# Side-chain swaps in a minibinder against an FHA domain-containing protein

The target is an FHA domain-containing protein from Gammaproteobacteria.

Target sequence: MPAVLAQLVDGVIVHRFELNLGFTTIGRKPDNDIVIQDPAVSGAHAHIIAEQNKDFVDYIDVFVEDFGSTNGTFVNDLPAEKKHKLVHNDVVRIGFNDFKFLDDENADMTRTIHMASTDDI

Starting binder sequence: NPIDWEAIYRDFFRIGKGLYRAIERAEAEGDKELAARLARAYAEHQVAHMQFLRQWAAELRRQQ

Backbone model:
Amino acid sequence: MPAVLAQLVDGVIVHRFELNLGFTTIGRKPDNDIVIQDPAVSGAHAHIIAEQNKDFVDYIDVFVEDFGSTNGTFVNDLPAEKKHKLVHNDVVRIGFNDFKFLDDENADMTRTIHMASTDDI
Amino acid sequence: NPIDWEAIYRDFFRIGKGLYRAIERAEAEGDKELAARLARAYAEHQVAHMQFLRQWAAELRRQQ
């Protein structure tokens, strides 16, 4: 299941943007991959970077990076680092828009009881 | 017909994209009055867009 950036409105997911390997651009200009029609969002505001994990090929590492936007990019209400790693359930704020980062495969694998292959199959 | 929320969602982006590009065109042609009128229409569009998203979120919550 791919990682997604889920748009939140009043605490409800209204839309999901699937994140492909590589860059996903975010901004007010129509040429962005994720277009946010919000005056508080810069034309080229930020991007998402999705990279295959070098140690675990089934895992994707995802980062958000602000492009020097006027109002900044926030993760869980704190200013994002230059290349800020996203963790499942992080909330990214861009302008007046909240997006929840969902990566169930990473979270599900950590929640799965580690079975030391007690299964003889 | 029941409300097609996804189609309306896409229409808001299509209309906003058109307005953004129309503003760029008016500015490039030096038509400052048209650019200003279009910018106000774009701002009104954004307000309507957010109101729509809140209506859709309320509907989704009701379906739970």

Every structure and binding outcome here was predicted by computer, and none was measured.

## Helix 1 and the target's His15, Pro30 and Gln37

The first variant, Arg10→Gln in the binder, was predicted to be neutral for binding. Arg10, on helix 1, had no steady contact with the target, and the glutamine only grazed the target's His15. Losing the positive charge apparently mattered little at this peripheral position, and the starting design stayed in place.

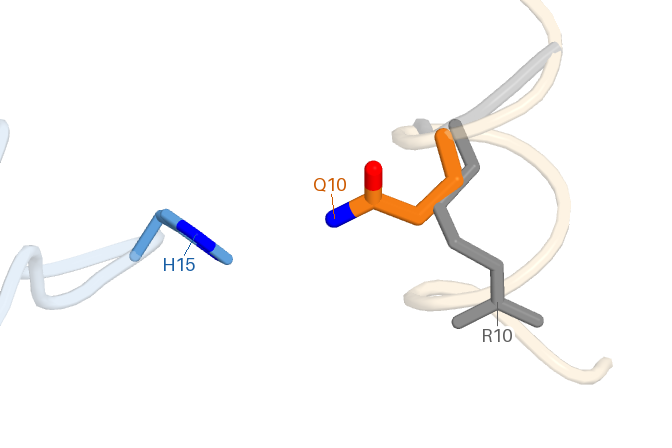
Arg10→Gln near the target's His15, with the old side chain in gray, the new one in orange and the target residue in blue. Throughout, dashed lines are the polar contacts of just the one model drawn; the discussion ignores those that don't recur across predictions.

Tyr9→Leu/Arg21→Ile, placed in the starting design, shifted predicted binding unfavorably. Tyr9 had hydrogen-bonded to the target's Gln7 and rested against its His15, while Arg21 had formed a salt bridge with its Asp31. Aliphatic side chains can make neither polar interaction, which may explain the loss. The variant could not be placed reliably on the target, however, and the effects of the two swaps could not be separated.

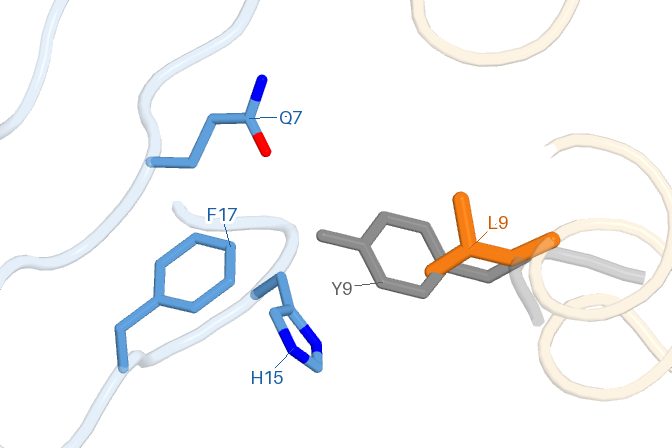
Tyr9→Leu with the target's Gln7, His15 and Phe17.

With Lys17→Leu, the binder was expected to rank below the starting design. Lys17 had lain against the target's Pro30, and the leucine variant had no dependable binding geometry. Lysine can lay its flexible carbon chain on a proline ring while keeping its charged tip in water, something a shorter, branched leucine may have been unable to mimic.

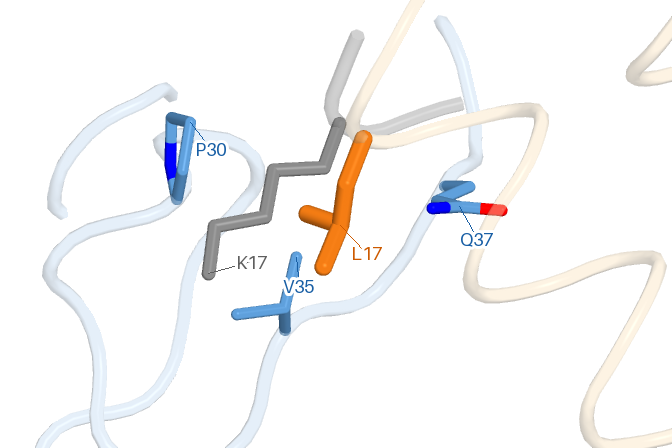
Lys17→Leu with the target's Pro30, Val35 and Gln37.

According to the modelling, Gly16→Asp greatly decreased binding. Gly16 had just brushed the target's Gln37, and no convincing complex emerged with aspartate. Glycine probably left room for the target to approach helix 1, in a space that a charged side chain would crowd.

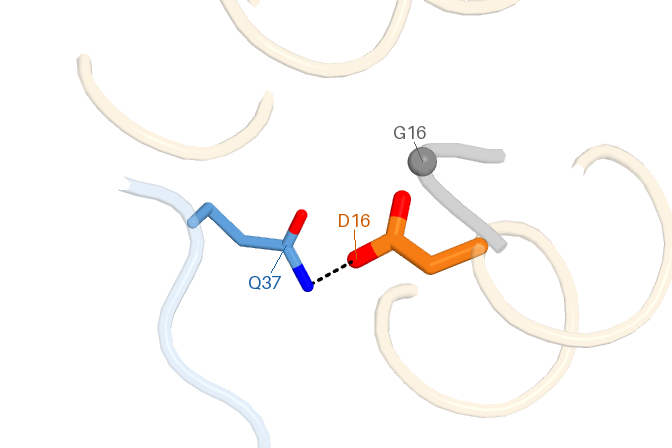
Gly16→Asp beside the target's Gln37.

## Both helices along the target's strands, Gln7 to Phe17

For Arg54→Lys, the computed verdict was neutral, and the swap was not kept. Both side chains at this helix 2 position only skimmed the target's Val9 and Asp10. With the charge preserved and so little contact involved, there was presumably little to gain or lose.

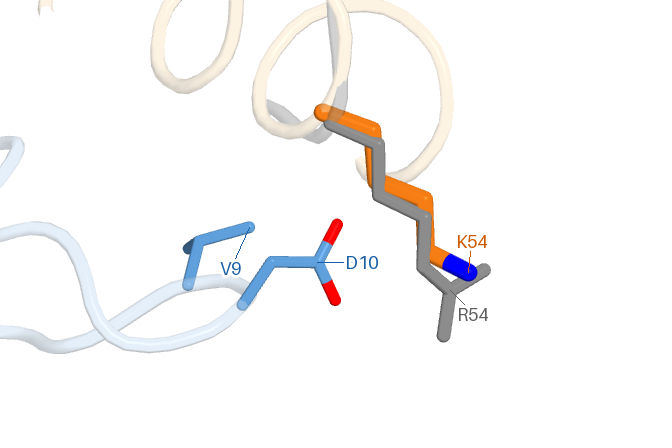
Arg54→Lys near the target's Val9 and Asp10.

The next variant, Tyr9→Thr, was predicted to be strongly destabilizing for binding. It yielded no trustworthy arrangement on the target, but threonine is probably too short to reproduce tyrosine's hydrogen bond to the target's Gln7 or its packing against His15. Unlike the earlier leucine swap, this one came alone, so it pointed directly to the value of Tyr9.

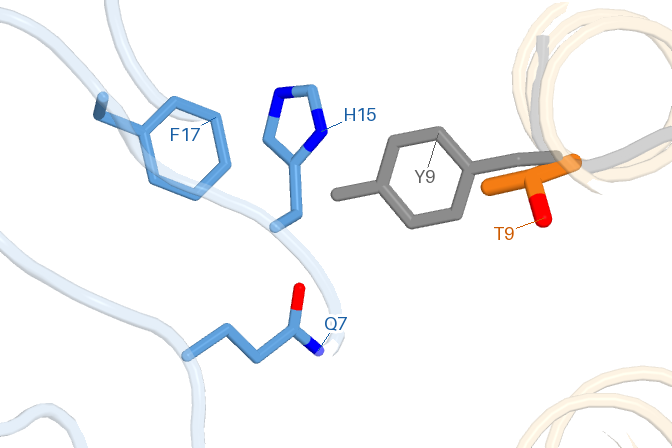
Tyr9→Thr, laid onto the earlier design's pose, with the target's Gln7, His15 and Phe17.

Putting Leu53→Phe into the starting design shifted modelled binding sharply for the worse. Leu53 had nestled against the target's Val9, and the variant's position on the target was uncertain. Both side chains are hydrophobic, so the likely problem was shape, with a broad, rigid ring in a space suited to leucine.

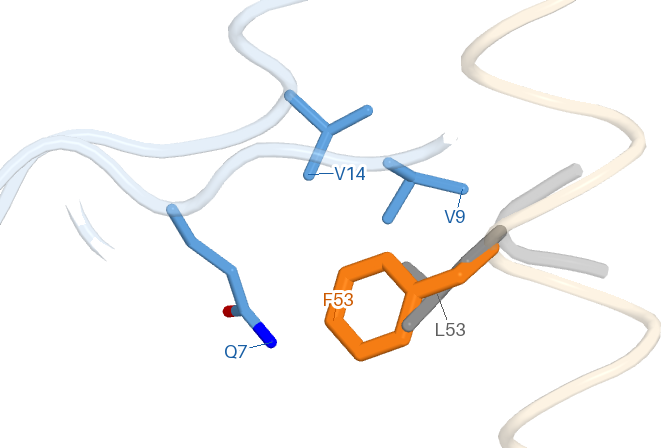
Leu53→Phe with the target's Gln7, Val9 and Val14.

With Glu6→Ile, the binder fell below the starting design in predicted binding. Glu6, early in helix 1, had made only glancing contact with the target's His15, and the variant gave no reliable complex. A carboxylate may suit a neighboring histidine better than a hydrocarbon does, but so faint a contact did not fully explain the drop.

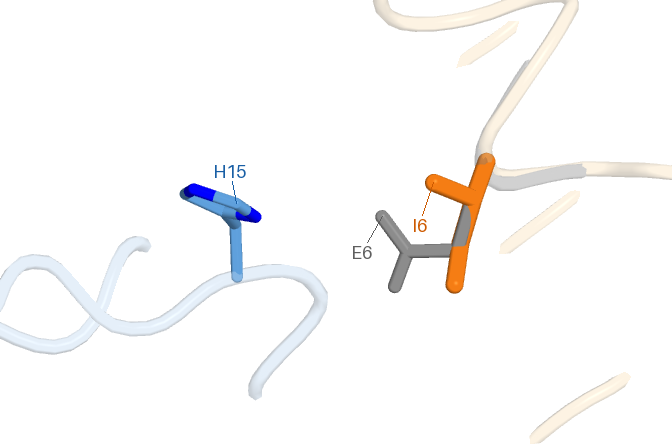
Glu6→Ile, laid onto the earlier design's pose, with the target's His15.

In the prediction, Leu60→Val increased binding, and this variant became the best design so far. Leu60, late in helix 2, had touched the target's Val12 and Val14, whereas valine kept only Val12. Elsewhere, the binder's Tyr9 gained packing against the target's Phe17, and the binder's Ala57 lost touch with Val12. The shorter side chain may have let the helices settle differently along the strands.

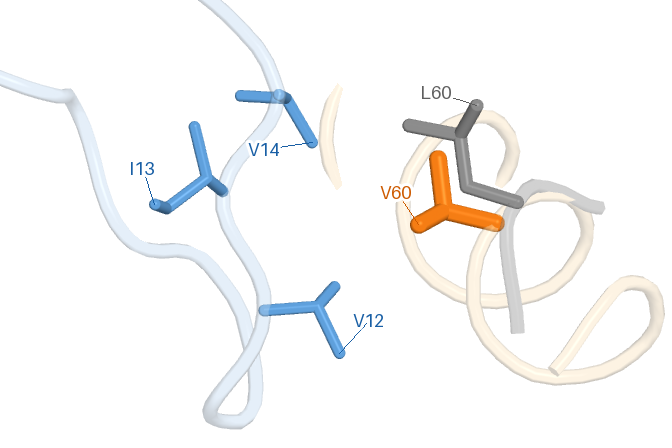
Leu60→Val with the target's Val12, Ile13 and Val14.

For Arg10→Lys/Ala57→Val, made on the Val60 design, the computed verdict was strongly unfavorable. Arg10 still had no lasting partner, while Ala57 had sat against the target's Val9. The variant could not be positioned with confidence. Crowding by the branched valine, which also suits a helix less well than alanine, is a plausible cause, although neither swap was tested alone.

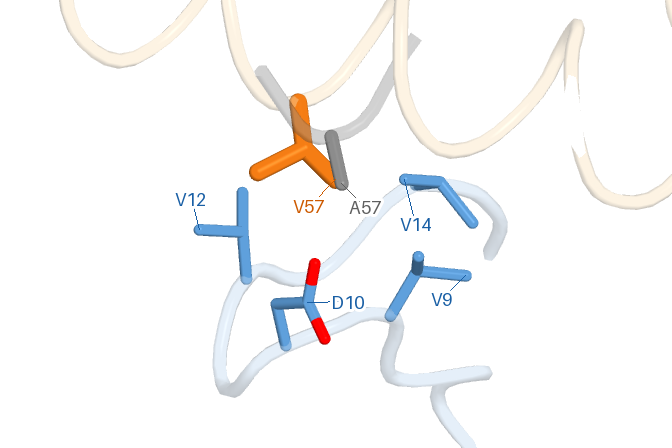
Ala57→Val with the target's Val9, Asp10, Val12 and Val14.

## The target's Pro30 and Gln37 loops and the neighboring strands

Phe13→Ile was predicted to be strongly stabilizing for binding, and it joined Val60 in the best design so far. Phe13 had pressed against the target's Val35 and Gln37 and made a backbone hydrogen bond to Gln37. Isoleucine kept only the hydrogen bond. Meanwhile, the binder's Tyr20 reached the target's Arg28, and Tyr9 let go of the target's Phe17. These contacts alone did not account for so large a gain, but removing the bulky ring may have let helix 1 sit more comfortably against the loops.

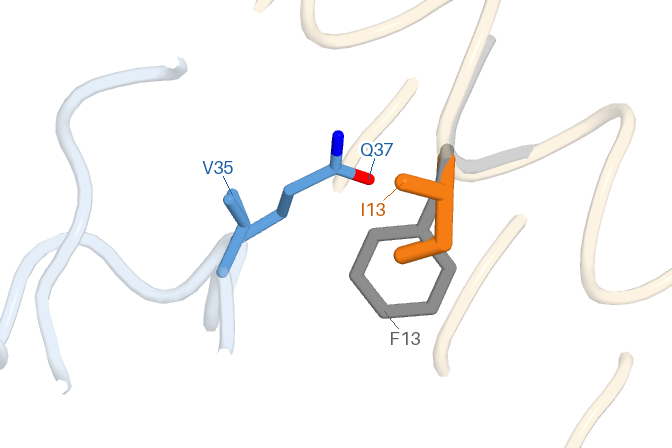
Phe13→Ile with the target's Val35 and Gln37.

Ile23→Thr, placed in the best design so far, left predicted binding about where it was. Neither side chain engaged the target consistently, which probably explains why a polar residue was tolerated here. The binder's Ile13 picked up packing against the target's Gln37 without a clear benefit, and the swap was not carried forward.

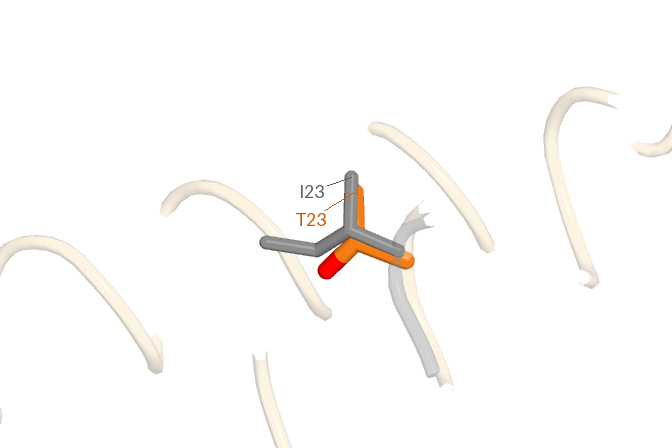
Ile23→Thr, with no target residue close enough to be drawn.

With Lys17→Gln/Leu53→Tyr, the binder was expected to rank far below the best design so far. Gln17 kept the lysine's contacts with the target's Pro30 and Val35 and added a hydrogen bond to the Pro30 backbone. Tyr53 spread over the target's Gln7, Val9 and Val14, where leucine had touched only Val9. The binder's Tyr9 also regained the target's Phe17, while its His49 and the backbone of its Phe12 hydrogen-bonded to the target's Gln37.

The added contacts did not explain the loss, and they show that a busier interface need not be a better one. An aromatic ring fitting poorly at position 53 would agree with the phenylalanine result, but replacing Lys17 had also hurt before, so either swap could have contributed.

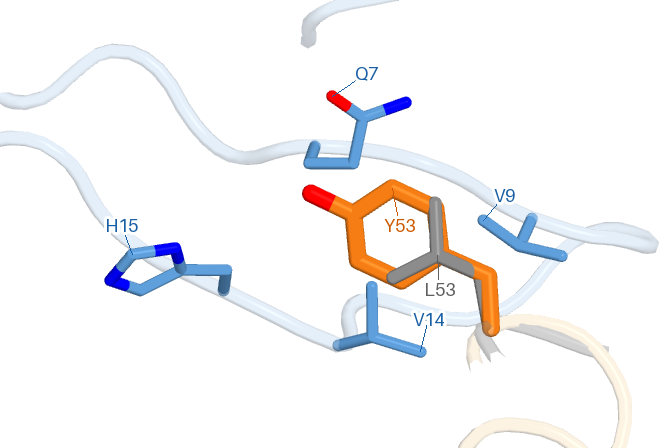
Leu53→Tyr with the target's Gln7, Val9, Val14 and His15.

According to the modelling, Arg10→Gln/Phe52→Met left binding essentially unaffected, and the pair was not kept. Gln10 again just brushed the target's His15, where arginine had made no regular contact. Position 52 on helix 2 had no steady target partner as either phenylalanine or methionine. Both positions seemed to lie outside the main binding surface.

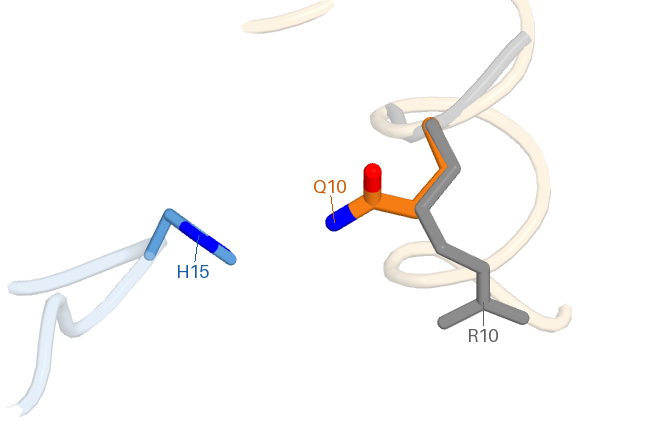
Arg10→Gln beside the target's His15.

For Gln46→Met/Phe52→Met, the predicted verdict was favorable, and both swaps entered the best design so far. Gln46 had leaned on the target's Gln37 alone, whereas Met46 extended along Gln37, Asp38 and Pro39. The binder's Ile13 also gained packing against Gln37, and Met52 remained without a steady partner.

Methionine's flexible, nonpolar chain plausibly followed the loop and its proline ring better than an amide could. Since Met52 had already appeared in a neutral variant, Met46 was the likelier source of the gain, though it was never tried by itself.

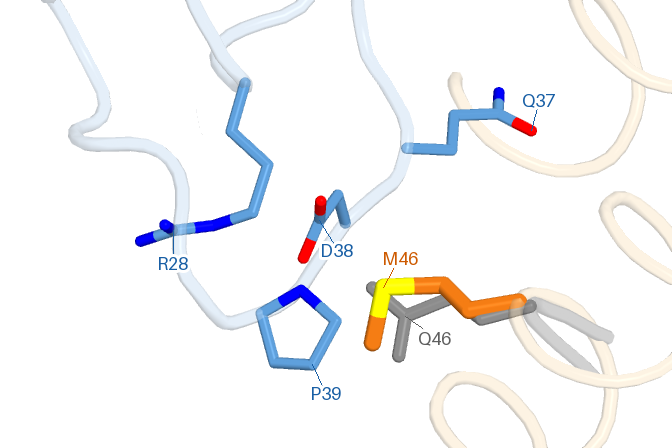
Gln46→Met with the target's Arg28, Gln37, Asp38 and Pro39.

Ala57→Trp was computed to be strongly destabilizing for binding. Alanine's methyl group had fitted against the target's Val9, and with tryptophan no credible bound structure emerged. Together with the earlier variant carrying Val57, this suggested that helix 2 passed too close to the strand here to accept a larger side chain.

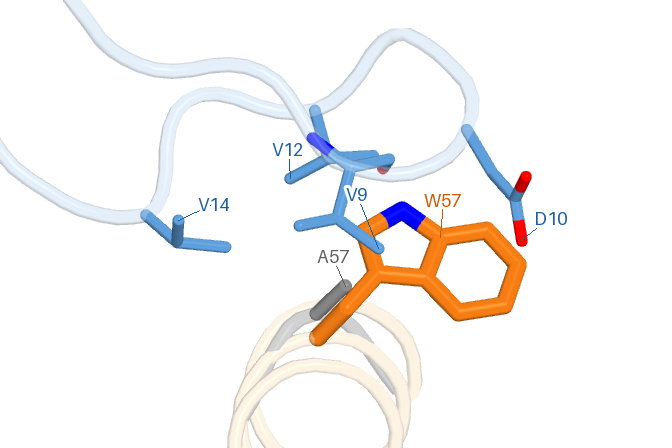
Ala57→Trp with the target's Val9, Asp10, Val12 and Val14.

Glu6→Gly/Gly16→Ser, placed in the best design so far, caused a large unfavorable shift in predicted binding. Glu6 had by then formed a hydrogen bond to the target's His15, which glycine lost. Ser16 touched and hydrogen-bonded to the target's Gln37, which Gly16 had only grazed, and the binder's His49 also met Gln37. However, the binder's Ile13 lost both its packing and its backbone hydrogen bond to that residue.

Serine may have drawn Gln37 out of a better arrangement, and glycine at position 6 may also have loosened the helix. Both positions had been sensitive before, so the loss could not be assigned to just one.

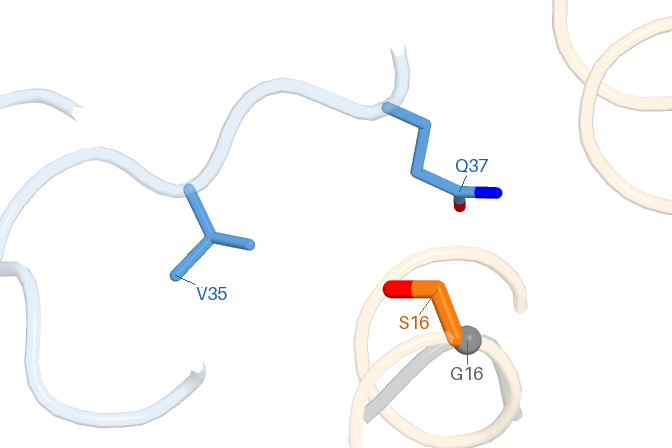
Gly16→Ser with the target's Val35 and Gln37.

With His45→Trp, the binder was predicted to rank far below the best design so far. His45, on helix 2, had hydrogen-bonded to the target's Gln37, whereas tryptophan merely lay against it. The binder's contacts around Gln37 were rearranged: Gly16 gained a backbone hydrogen bond and Tyr42 gained packing, but Ile13 lost its hydrogen bond and packing, and Met46 lost its contact too. The large indole probably disrupted the way the two helices held this glutamine between them.

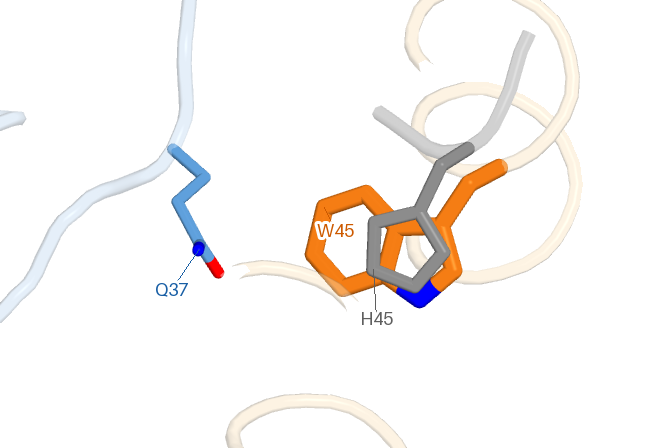
His45→Trp beside the target's Gln37.

## The whole interface

The best design overall carried Phe13→Ile/Gln46→Met/Phe52→Met/Leu60→Val. It was predicted to bind far better than the starting design, and its interface was modelled with confidence.

Final binder sequence: NPIDWEAIYRDFIRIGKGLYRAIERAEAEGDKELAARLARAYAEHMVAHMQMLRQWAAEVRRQQ

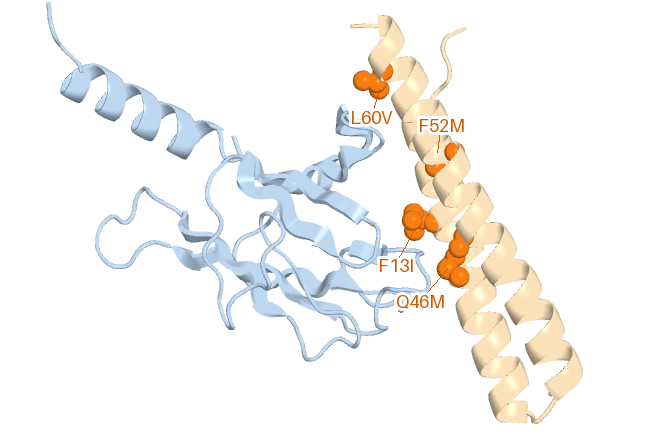
The whole final complex, with the target in pale blue, the binder in pale orange and the side chains that differ from the start as orange spheres.

The predictions favor a binder that surrounds the target's Gln37 without crowding it. In the final design, His45 and the backbones of Phe12 and Ile13 supplied the hydrogen bonds, and Gly16 appeared to leave the necessary room. Isoleucine was preferred to phenylalanine at position 13, and a flexible, nonpolar Met46 seemed to suit the target's loop from Gln37 to Pro39. At the target's Pro30 loop, the favored design kept a long Lys17 and Arg21, with Tyr20 lying along the target's Arg28, Lys29 and Pro30.

Along the target's strands, the predictions favor modest aliphatic side chains on helix 2: Leu53 and Ala57 against Val9, and Val60 against Val12. They also favor keeping the binder's aromatic Tyr9 and polar Glu6 beside the target's His15. The binder's Trp56 covered the target's Val14 and His15, and its Arg61 hydrogen-bonded to the backbone of the target's Asp10, although neither was varied. Binder positions 10, 23, 52 and 54 each tolerated a swap.

The predictions argue against aromatic rings at binder position 53, added bulk at 16, 45 or 57, and giving up Glu6, Tyr9 or Lys17. New contacts with the target's Gln37 deserve particular caution when they come at the expense of its hydrogen bond to the binder's Ile13 backbone.